Designing an antibody Fv against a pPIWI-associating nuclease domain protein

The surface this antibody covers has a stretch of strands at its center, with a loop on one side and helical segments, including the end of the chain, on the other. It offers aromatic side chains to lean against and backbone groups for hydrogen bonding. It belongs to the target, a predicted pPIWI-associating nuclease group 2 domain-containing protein from Alphaproteobacteria. All structures and outcomes here are a model's predictions, plausible but untested by experiment.

Target sequence: MATENQSRQRQIAEAVQAQEVTDTEAWSALDALSGNTVVDTVETFLEEIRIDGDAFSGPLTWYVLLRYGQGNVDQLNTSESFPGGFEGHFEDGRPVIDRMSVDVSSFYE

Starting antibody: VH: QVQLQQSDAELVKPGASVKISCKASGYNFTSYFMHWAKQKPEQGLEWIGYIIPHNGIAKYNEKFKGKATLTADKSSSTAYMQLNSLTSEDSAVYFCKRIKHSHWGQGTTLTVSS VL: DIQMTQSPASLSVSVGETVTITCRASENVGSQLAWYQQKQGKSPQLLVYAAHHLKDGVPSRFSGSGSGTQYSLKINSLQSEDFGSYYCQHNKNDIVTFGGGTRLEIK

Predicted starting complex, target first:
């Protein structure tokens, strides 16, 4: 029971990590933060992943590199992190990520 | 809290120069560009340019090349804009702002009076 | 650069009305579009970032929409504190251009 739930949580986290960043709901908000935003990684929190039947959700932390400037000598790179979340469902025993979100409000405080 | 505190209003004669300051606090000054904008009375906003605080490189709107000089002092977290050869067309409120950021300086009113 | 054409330049309306302000960019600015409100004698204040995201604390009667080259700010059920000037802004490629502004006045 406990190891079965932990196995499903790990499976979900792997599916989150496999998502194409530019295909996510979060991308428009992240892309707006700099001229060439790069997502370095997304952190999941295995013990915080909730599973309810075939549905699941959990929190994320987005780690990004904000890239400003256009020339070789006028580039500025700034690391930031933002909280977010994901939702999904199981389909034929496989996790499917339905949405990934980000909260960039702290950038505009 | 992010704050951008600009220097006081200036009244100057034509042909003079002025240096407007913008002191940043509440964030790492070298992590973002500092932008400047001009607003003449009852008119819209014009972008002047930006300064990269960590290396001192600036980029200018072509209209302001030769008029404005942007500098930054990392040790005081202060950006500066110098305006040269002032005319009445330079009378305006000048703002500093951090890029993609809700915080603007409070504005510095420059009056060039003959 | 990218040119920003904002309309209308001014608008005279009554409290309770709905207003739409538009901003047209000469090329695609994507999510690099913001809307600002400016009260007389004050600094501009951010309303909308990334074309449609409402800044925290901005009343829900404000909304942003659009993509590509055409964007709108809508204000439902105007209140007396909404009168002032409004600007769109892009910052694509770290170059900033403002729309010409819209002055919203009480009728």
């Amino acid at each position: 029971m406990a190891t079965e739930n932990q196995s499903r949580q790990r499976q979900i986290a792997e599916a989150v990590q496999a998502q194409e960043v530019t295909d996510t709901e979060a991308w428009s908000a992240l892309d707006a933060l700099s001229g060439n935003t790069v997502v370095d990684t997304v952190e999941t929190f295995l013990e915080e992943i909730r599973i309810d039947g075939d549905a699941f959700s959990g929190p994320l932390t987005w780690y990004v590199l904000l890239r400003y400037g256009q020339g070789n000598v006028d580039q500025l790179n700034t690391s930031e992190s933002f909280p977010g979340g994901f939702e999904g469902h199981f389909e034929d025993g496989r996790p499917v990520i339905d949405r990934m979100s980000v909260d960039v409000s702290s950038f505009y405080e | 809290q992010v704050q951008l505190q600009q220097s006081d209003a200036e009244l100057v004669k034509p042909g003079a120069s002025v240096k407007i300051s913008c002191k940043a606090s509440g964030y790492n000054f070298t992590s973002y560009f500092m932008h400047w904008a001009k607003q003449k009375p009852e008119q819209g906003l014009e972008w002047i340019g930006y300064i990269i605080p960590h290396n001192g490189i600036a980029k200018y709107n072509e209209k302001f090349k030769g008029k404005a000089t942007l500098t930054a002092d990392k040790s005081s977290s202060t950006a500066y804009m110098q305006l040269n050869s002032l005319t009445s067309e330079d009378s305006a409120v000048y703002f500093c702002k951090r890029i993609k950021h809700s915080h603007w300086g409070q504005g510095t009113t420059l009056t060039v009076s003959s | 650069d990218i040119q920003m054409t904002q309309s209308p330049a001014s608008l005279s309306v009554s409290v309770g009305e709905t207003v739409t302000i538009t901003c047209r960019a000469s090329e695609n600015v994507g999510s690099q579009l913001a809307w600002y409100q400016q009260k007389q004698g004050k600094s501009p204040q951010l309303l909308v970032y990334a074309a449609h995201h409402l800044k925290d604390g901005v009343p829900s009667r404000f909304s942003g929409s659009g993509s590509g080259t055409q964007y709108s700010l809508k204000i439902n059920s105007l209140q007396s504190e909404d009168f002032g000037s409004y600007y769109c802004q892009h910052n694509k490629n770290d170059i900033v251009t403002f729309g010409g502004g819209t002055r919203l006045e009480i009728k």

Residues are numbered sequentially along each chain. Antibody residues carry VH or VL, and those without a chain name are the target's. Each mutant is made from, and compared with, the best design so far, called the parent sequence.

1. What happens with phenylalanine in place of VH Asn55, which hydrogen bonds to the backbone of the target's Val73? The mutant underperforms in silico by a wide margin and is set aside. The model cannot place it reliably, so its contacts are unknown. A bulky ring with no polar group probably suits this spot beside the target loop less well than a small amide.

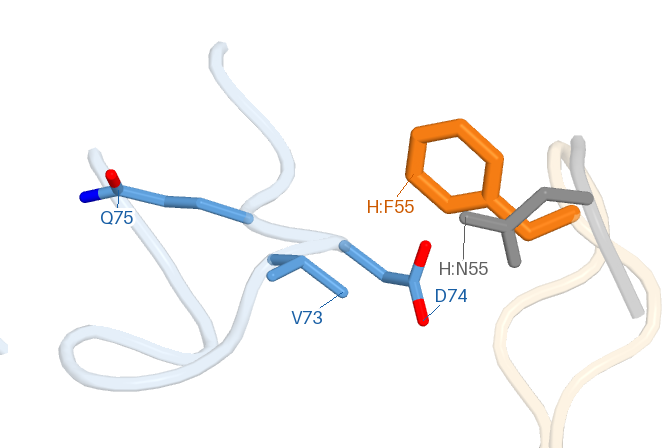
Phenylalanine (orange) in place of VH Asn55 (gray), with the target's Val73, Asp74 and Gln75 (blue). Throughout, dashed lines are the polar contacts of just the one model drawn; the description keeps to bonds found in a majority of the models.

2. VL Ala50 just grazes Ser28 and Ala32 on a target helix, so how does aspartate fare in its place? It is computed to be strongly unfavorable, and alanine stays. No trustworthy complex emerges, but a carboxylate this close to the helix might lose water without finding a compensating partner.

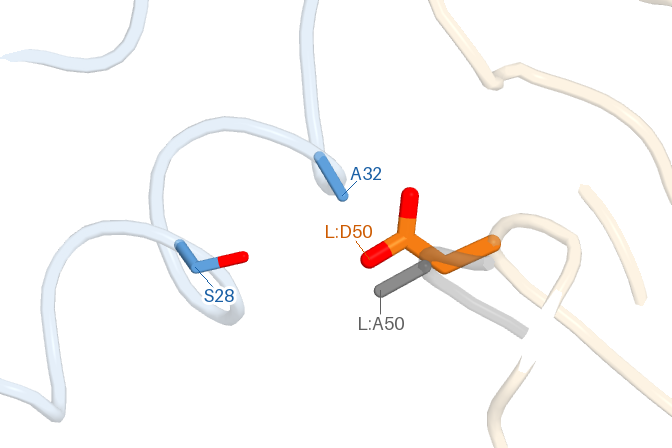
Aspartate in place of VL Ala50, with the target's Ser28 and Ala32.

3. VH Tyr32 rests against Tyr68, Thr78 and Phe107 and hydrogen bonds to Glu80. What does histidine do in its place? This mutant underperforms the parent sequence in silico and is dropped. Its position on the target is uncertain, though the smaller ring plausibly cannot fill the space and reach Glu80 at once.

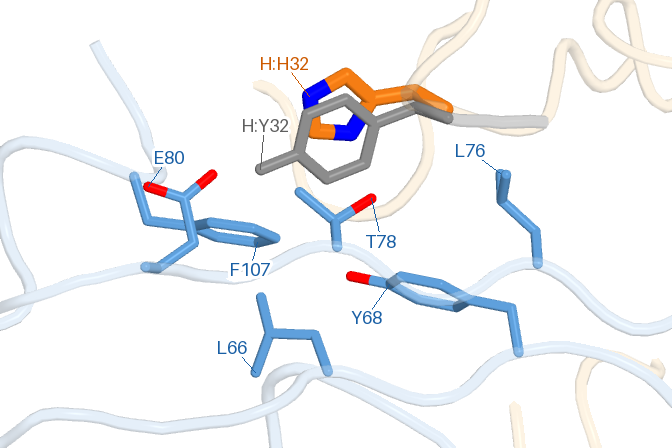
Histidine in place of VH Tyr32, with the target's Tyr68, Thr78, Glu80 and Phe107.

4. What about isoleucine in place of VH Ser102, a hydrogen bond partner of the Tyr108 backbone? The mutation is computed to be very unfavorable, so serine remains. There is no dependable structure to inspect. Isoleucine lacks the hydroxyl, and its branched side chain may crowd the end of the target chain.

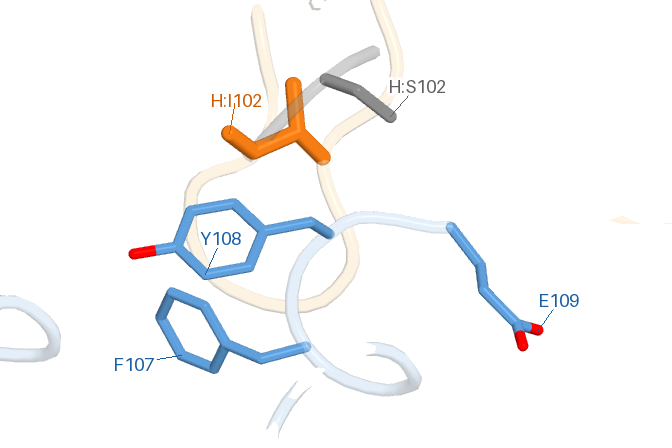
Isoleucine in place of VH Ser102, with the target's Phe107, Tyr108 and Glu109.

5. VL Ser31 touches Ser28 and hydrogen bonds both to that residue's backbone and to Asp31. What follows from glycine in its place? The mutant underperforms in silico and is not kept. The model settles on no clear arrangement, but glycine removes the hydroxyl and may also loosen the antibody loop.

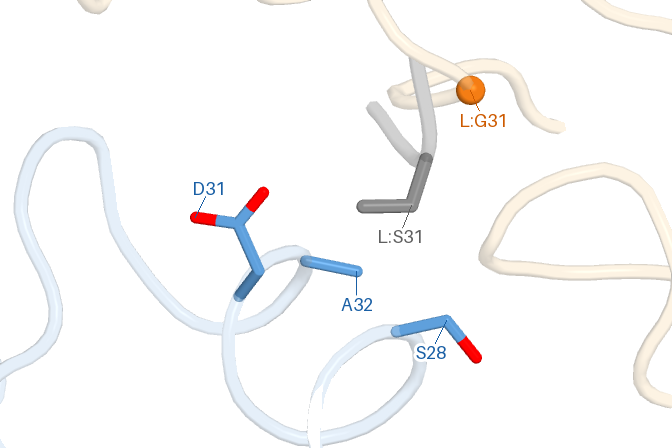
Glycine in place of VL Ser31, with the target's Ser28, Asp31 and Ala32.

6. How does arginine fare in place of VH Tyr32, which bonds to Glu80 while lying against Tyr68, Thr78 and Phe107? It is computed to be highly unfavorable, and tyrosine stays. The modelled complex is too uncertain to yield contacts. Arginine could in principle pair with glutamate, but a flexible, charged chain is probably a poor substitute for a ring among aromatic neighbors.

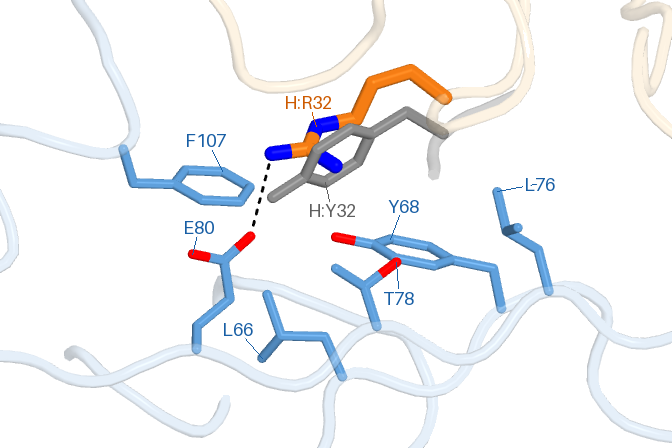
Arginine in place of VH Tyr32, with the target's Tyr68, Thr78, Glu80 and Phe107.

7. VH Lys100 hydrogen bonds to the Ala32 backbone and lies along Leu33 and Phe107. What does phenylalanine do in its place? The mutant outperforms in silico and becomes the parent sequence. The ring sits against Ser34 and Tyr68. Nearby, VH Ile99 reaches Phe107, VH His101 hydrogen bonds to Tyr108, and VH His103 bonds to the Tyr108 backbone, while VH Asn55 and VH Ile57 let go of Val73. A ring likely suits this aromatic neighborhood better than a charge, and the adjusted loop may add to the gain.

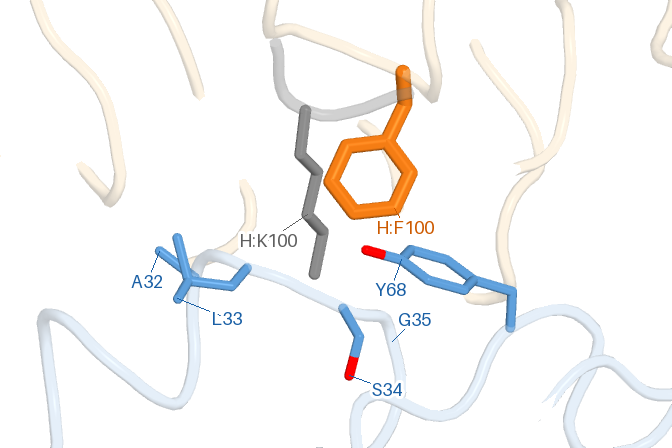
Phenylalanine in place of VH Lys100, with the old binder overlaid on the new pose and the target's Ala32, Leu33, Ser34 and Tyr68 drawn.

8. With VH Asn55 now making no consistent target contact, what comes of phenylalanine in its place? The mutation is computed to be unfavorable and is discarded. The ring only brushes Asp74 and Gln75. VH His54 gains contact with Leu76, but VH Ile52 leaves Asp74 and VH Ser102 leaves Tyr108. Since there is no steady bond from VH Asn55 to the target to lose here, the asparagine may also matter for the shape of its own loop.

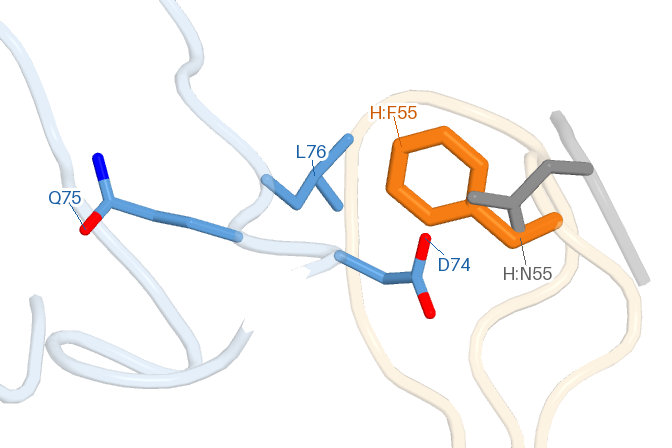
Phenylalanine in place of VH Asn55, with the target's Asp74, Gln75 and Leu76.

9. What is the effect of glutamine in place of VH Phe33, whose ring meets Tyr68, Gly69 and Leu76? It is computed to be favorable and is carried forward. Glutamine keeps only the Tyr68 contact, while VH Tyr50 gains a hydrogen bond to Asp74 and VL Lys55 settles against Tyr108. Removing the ring may let the rest of the antibody seat better, even though this position touches less of the target.

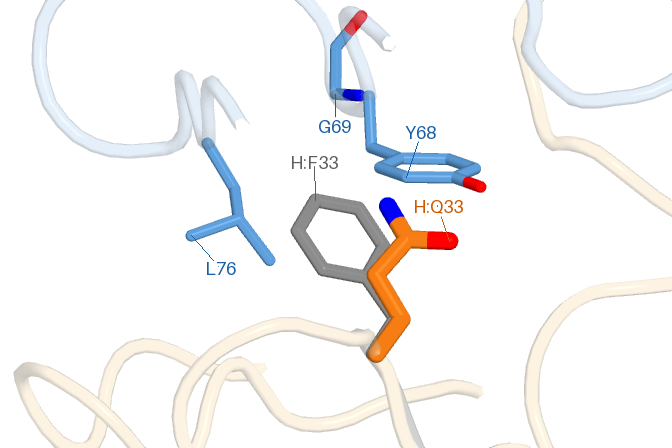
Glutamine in place of VH Phe33, with the target's Tyr68, Gly69 and Leu76.

10. VH Gln33 touches Tyr68, VH Lys59 touches Gln70, and VL Asp94 hydrogen bonds to the Gly69 backbone. What happens with proline, arginine and glutamine in their respective places? The combination outperforms in silico, and all three enter the parent sequence. Proline holds the Tyr68 contact, arginine adds a hydrogen bond to Gln70, and glutamine keeps the backbone bond while nestling against Gly35, Tyr68 and Gly69. In this complex VH Asn55 again bonds to the Val73 backbone. A stiffer loop, the added bonding or closer packing could each help, but this mutant cannot separate them.

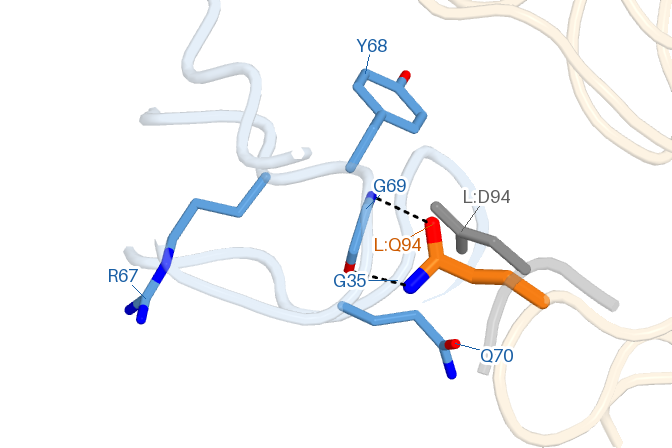
Glutamine in place of VL Asp94, with the target's Gly35, Tyr68, Gly69 and Gln70.

11. VH Tyr50 skims Gly69, Gln70 and Asp74, VH Arg59 hydrogen bonds to Gln70, and VH Arg98 bonds to the Phe107 backbone. How do phenylalanine, methionine and proline fare in their respective places? Together they underperform badly in silico and are dropped. Phenylalanine grazes Gly69, methionine touches Gln70 without bonding, and proline has no lasting contact. Among other shifts, VH Phe100 gains Phe107, while VH Val2 loses its backbone bond with Glu109. The missing arginine bonds or a backbone distorted by proline may be responsible.

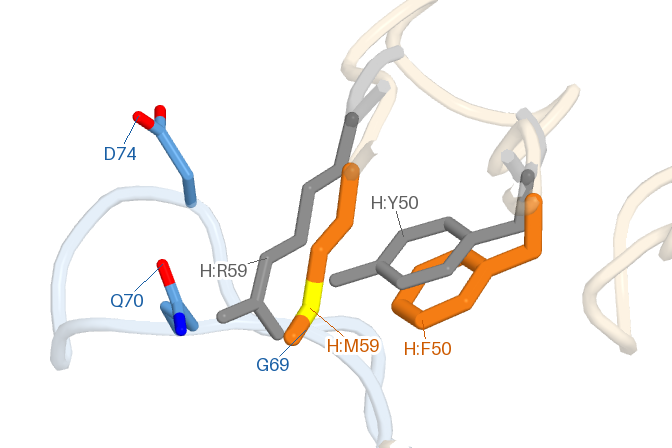
Methionine in place of VH Arg59 and phenylalanine in place of VH Tyr50, with the target's Gly69, Gln70 and Asp74.

12. VH Ile52 lies against Asp74 and Leu76, VH His101 touches and hydrogen bonds to Tyr108, and VL His53 bonds to Ser28 and touches Ala29. What results from tyrosine in place of the isoleucine and methionine in place of each histidine? The set is computed to be strongly unfavorable, and the parent sequence stands. Tyrosine reaches Tyr68, Gln75 and Leu76 and bonds to the Gly69 backbone, but VH Asn55 and VH Ile57 lose Val73. VH Met101 meets Tyr108 without a hydrogen bond, and VL Met53 makes no regular contact. Lost polar bonds or displacement by the larger ring could outweigh the new contacts.

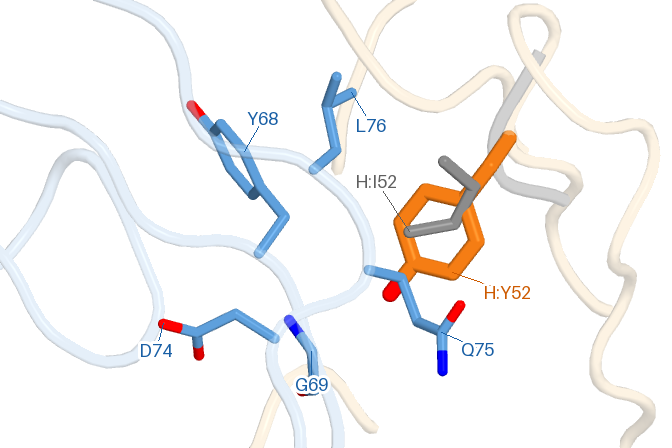
Tyrosine in place of VH Ile52, with the target's Tyr68, Gly69, Asp74, Gln75 and Leu76.

13. What about tryptophan in place of VL Tyr49, a framework residue resting on Ala32 and Tyr108? The mutant performs about equally in silico, so the parent sequence is retained. Tryptophan keeps those contacts and extends to Ala29 and Val104. There seems to be room for a larger ring, with no clear benefit from filling it.

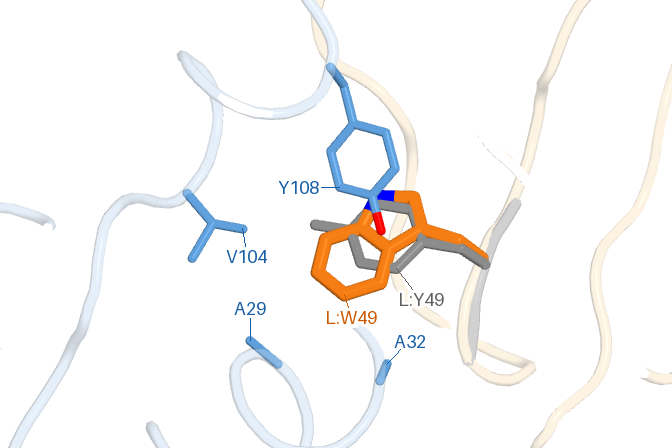
Tryptophan in place of VL Tyr49, with the target's Ala29, Ala32, Val104 and Tyr108.

14. What does alanine do in place of VH Pro33, which leans on Tyr68? This mutant underperforms greatly in silico, and proline stays. Alanine still touches Tyr68, and VL Tyr49 even gains Ala29 and Val104, so the contacts do not explain the result. Proline may hold the backbone in a useful shape, which a side chain that is merely small would not do.

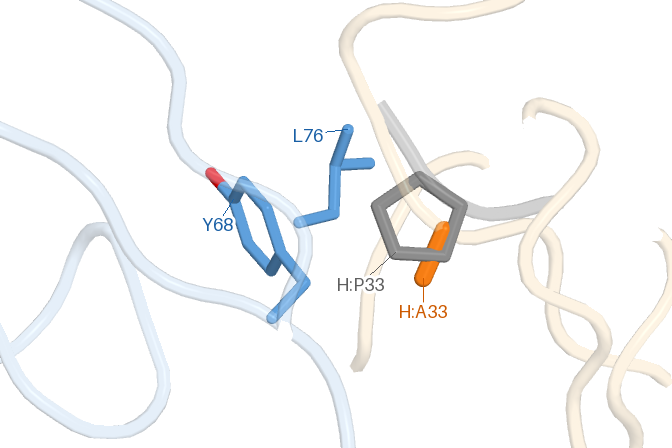
Alanine in place of VH Pro33, with the target's Tyr68 and Leu76.

15. VH Tyr32 engages Tyr68, Thr78, Glu80 and Phe107, VH Tyr50 lightly brushes Gly69, Gln70 and Asp74, and VL Lys55 lies on Tyr108. What happens with isoleucine, arginine and phenylalanine in their respective places? The combination is computed to be very unfavorable and is not adopted. Isoleucine retains only Phe107, arginine forms a salt bridge with Asp74, and phenylalanine stays on Tyr108. Other losses include the bond from VH Arg59 to Gln70. Removing VH Tyr32 is a likely cost, given the single mutants there, though the other mutations may contribute.

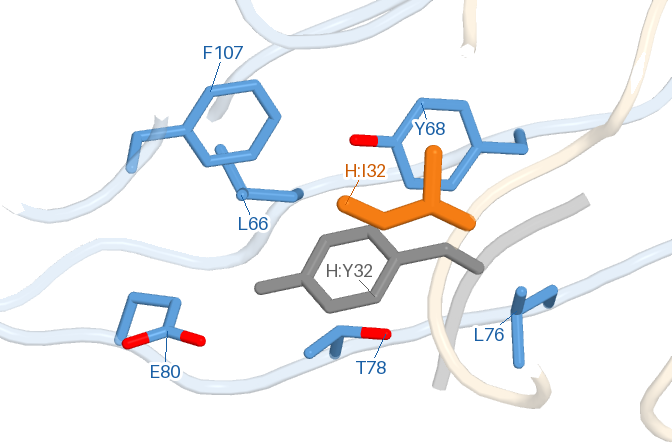
Isoleucine in place of VH Tyr32, with the target's Tyr68, Thr78, Glu80 and Phe107.

16. VH Tyr32 bonds to Glu80 from its seat against Tyr68, Thr78 and Phe107, VH Ile99 spans Tyr68 and Phe107, and VL His53 engages Ser28 and Ala29. How do phenylalanine, tryptophan and serine fare in their respective places? The mutant underperforms by a large margin in silico and is set aside. Phenylalanine preserves the ring contacts but lacks the Glu80 bond, tryptophan touches Tyr68 without Phe107, and serine has no consistent partner. The bonds from VH Val2 to Glu109 and VH Asn55 to Val73 also disappear. The tyrosine hydroxyl may matter, but its share of the loss is not isolated.

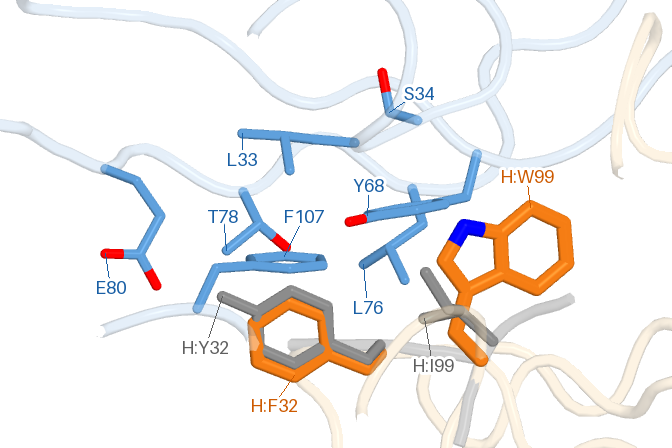
Phenylalanine in place of VH Tyr32 and tryptophan in place of VH Ile99, with the target's Tyr68, Thr78, Glu80 and Phe107.

The best design overall is mutant 10, which far outperforms the starting antibody in silico. It has proline in place of VH Phe33, arginine in place of VH Lys59, phenylalanine in place of VH Lys100 and glutamine in place of VL Asp94.

Final antibody: VH: QVQLQQSDAELVKPGASVKISCKASGYNFTSYPMHWAKQKPEQGLEWIGYIIPHNGIARYNEKFKGKATLTADKSSSTAYMQLNSLTSEDSAVYFCKRIFHSHWGQGTTLTVSS VL: DIQMTQSPASLSVSVGETVTITCRASENVGSQLAWYQQKQGKSPQLLVYAAHHLKDGVPSRFSGSGSGTQYSLKINSLQSEDFGSYYCQHNKNQIVTFGGGTRLEIK

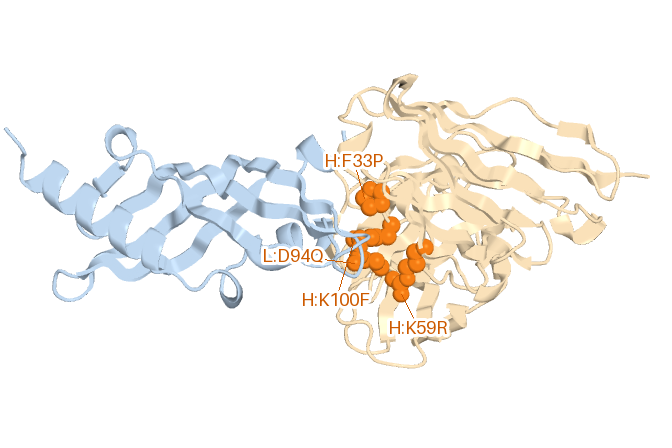
The whole final complex, with the target in pale blue, the binder in pale orange and the side chains that differ from the start as orange spheres.

The predictions favor a binder that surrounds the target's Tyr68 and Phe107 with rings and other uncharged side chains. That means tyrosine at VH 32, where it also reaches Glu80, proline at VH 33 and phenylalanine at VH 100, with VH Ile99 alongside. The target's Tyr108 forms another anchor, held by hydrogen bonds from VH His101 and VH His103, a small serine at VH 102 and an aromatic ring at VL 49, where tyrosine and tryptophan serve about equally.

Around the rim, the predictions favor modest side chains: asparagine at VH 55, serine at VL 31 and alanine at VL 50. The best design also has hydrogen bonding partners in VH Arg59, VH Arg98, VL His53 and VL Gln94, although these are tested only in combinations. The changes to avoid are replacing VH Tyr32, trading VH Pro33 for alanine, putting bulky hydrophobic groups at VH 55 or VH 102, stripping VL 31 to glycine and placing a negative charge at VL 50. An extra contact or salt bridge is not enough to expect a gain, especially when existing packing and hydrogen bonds are lost along the way.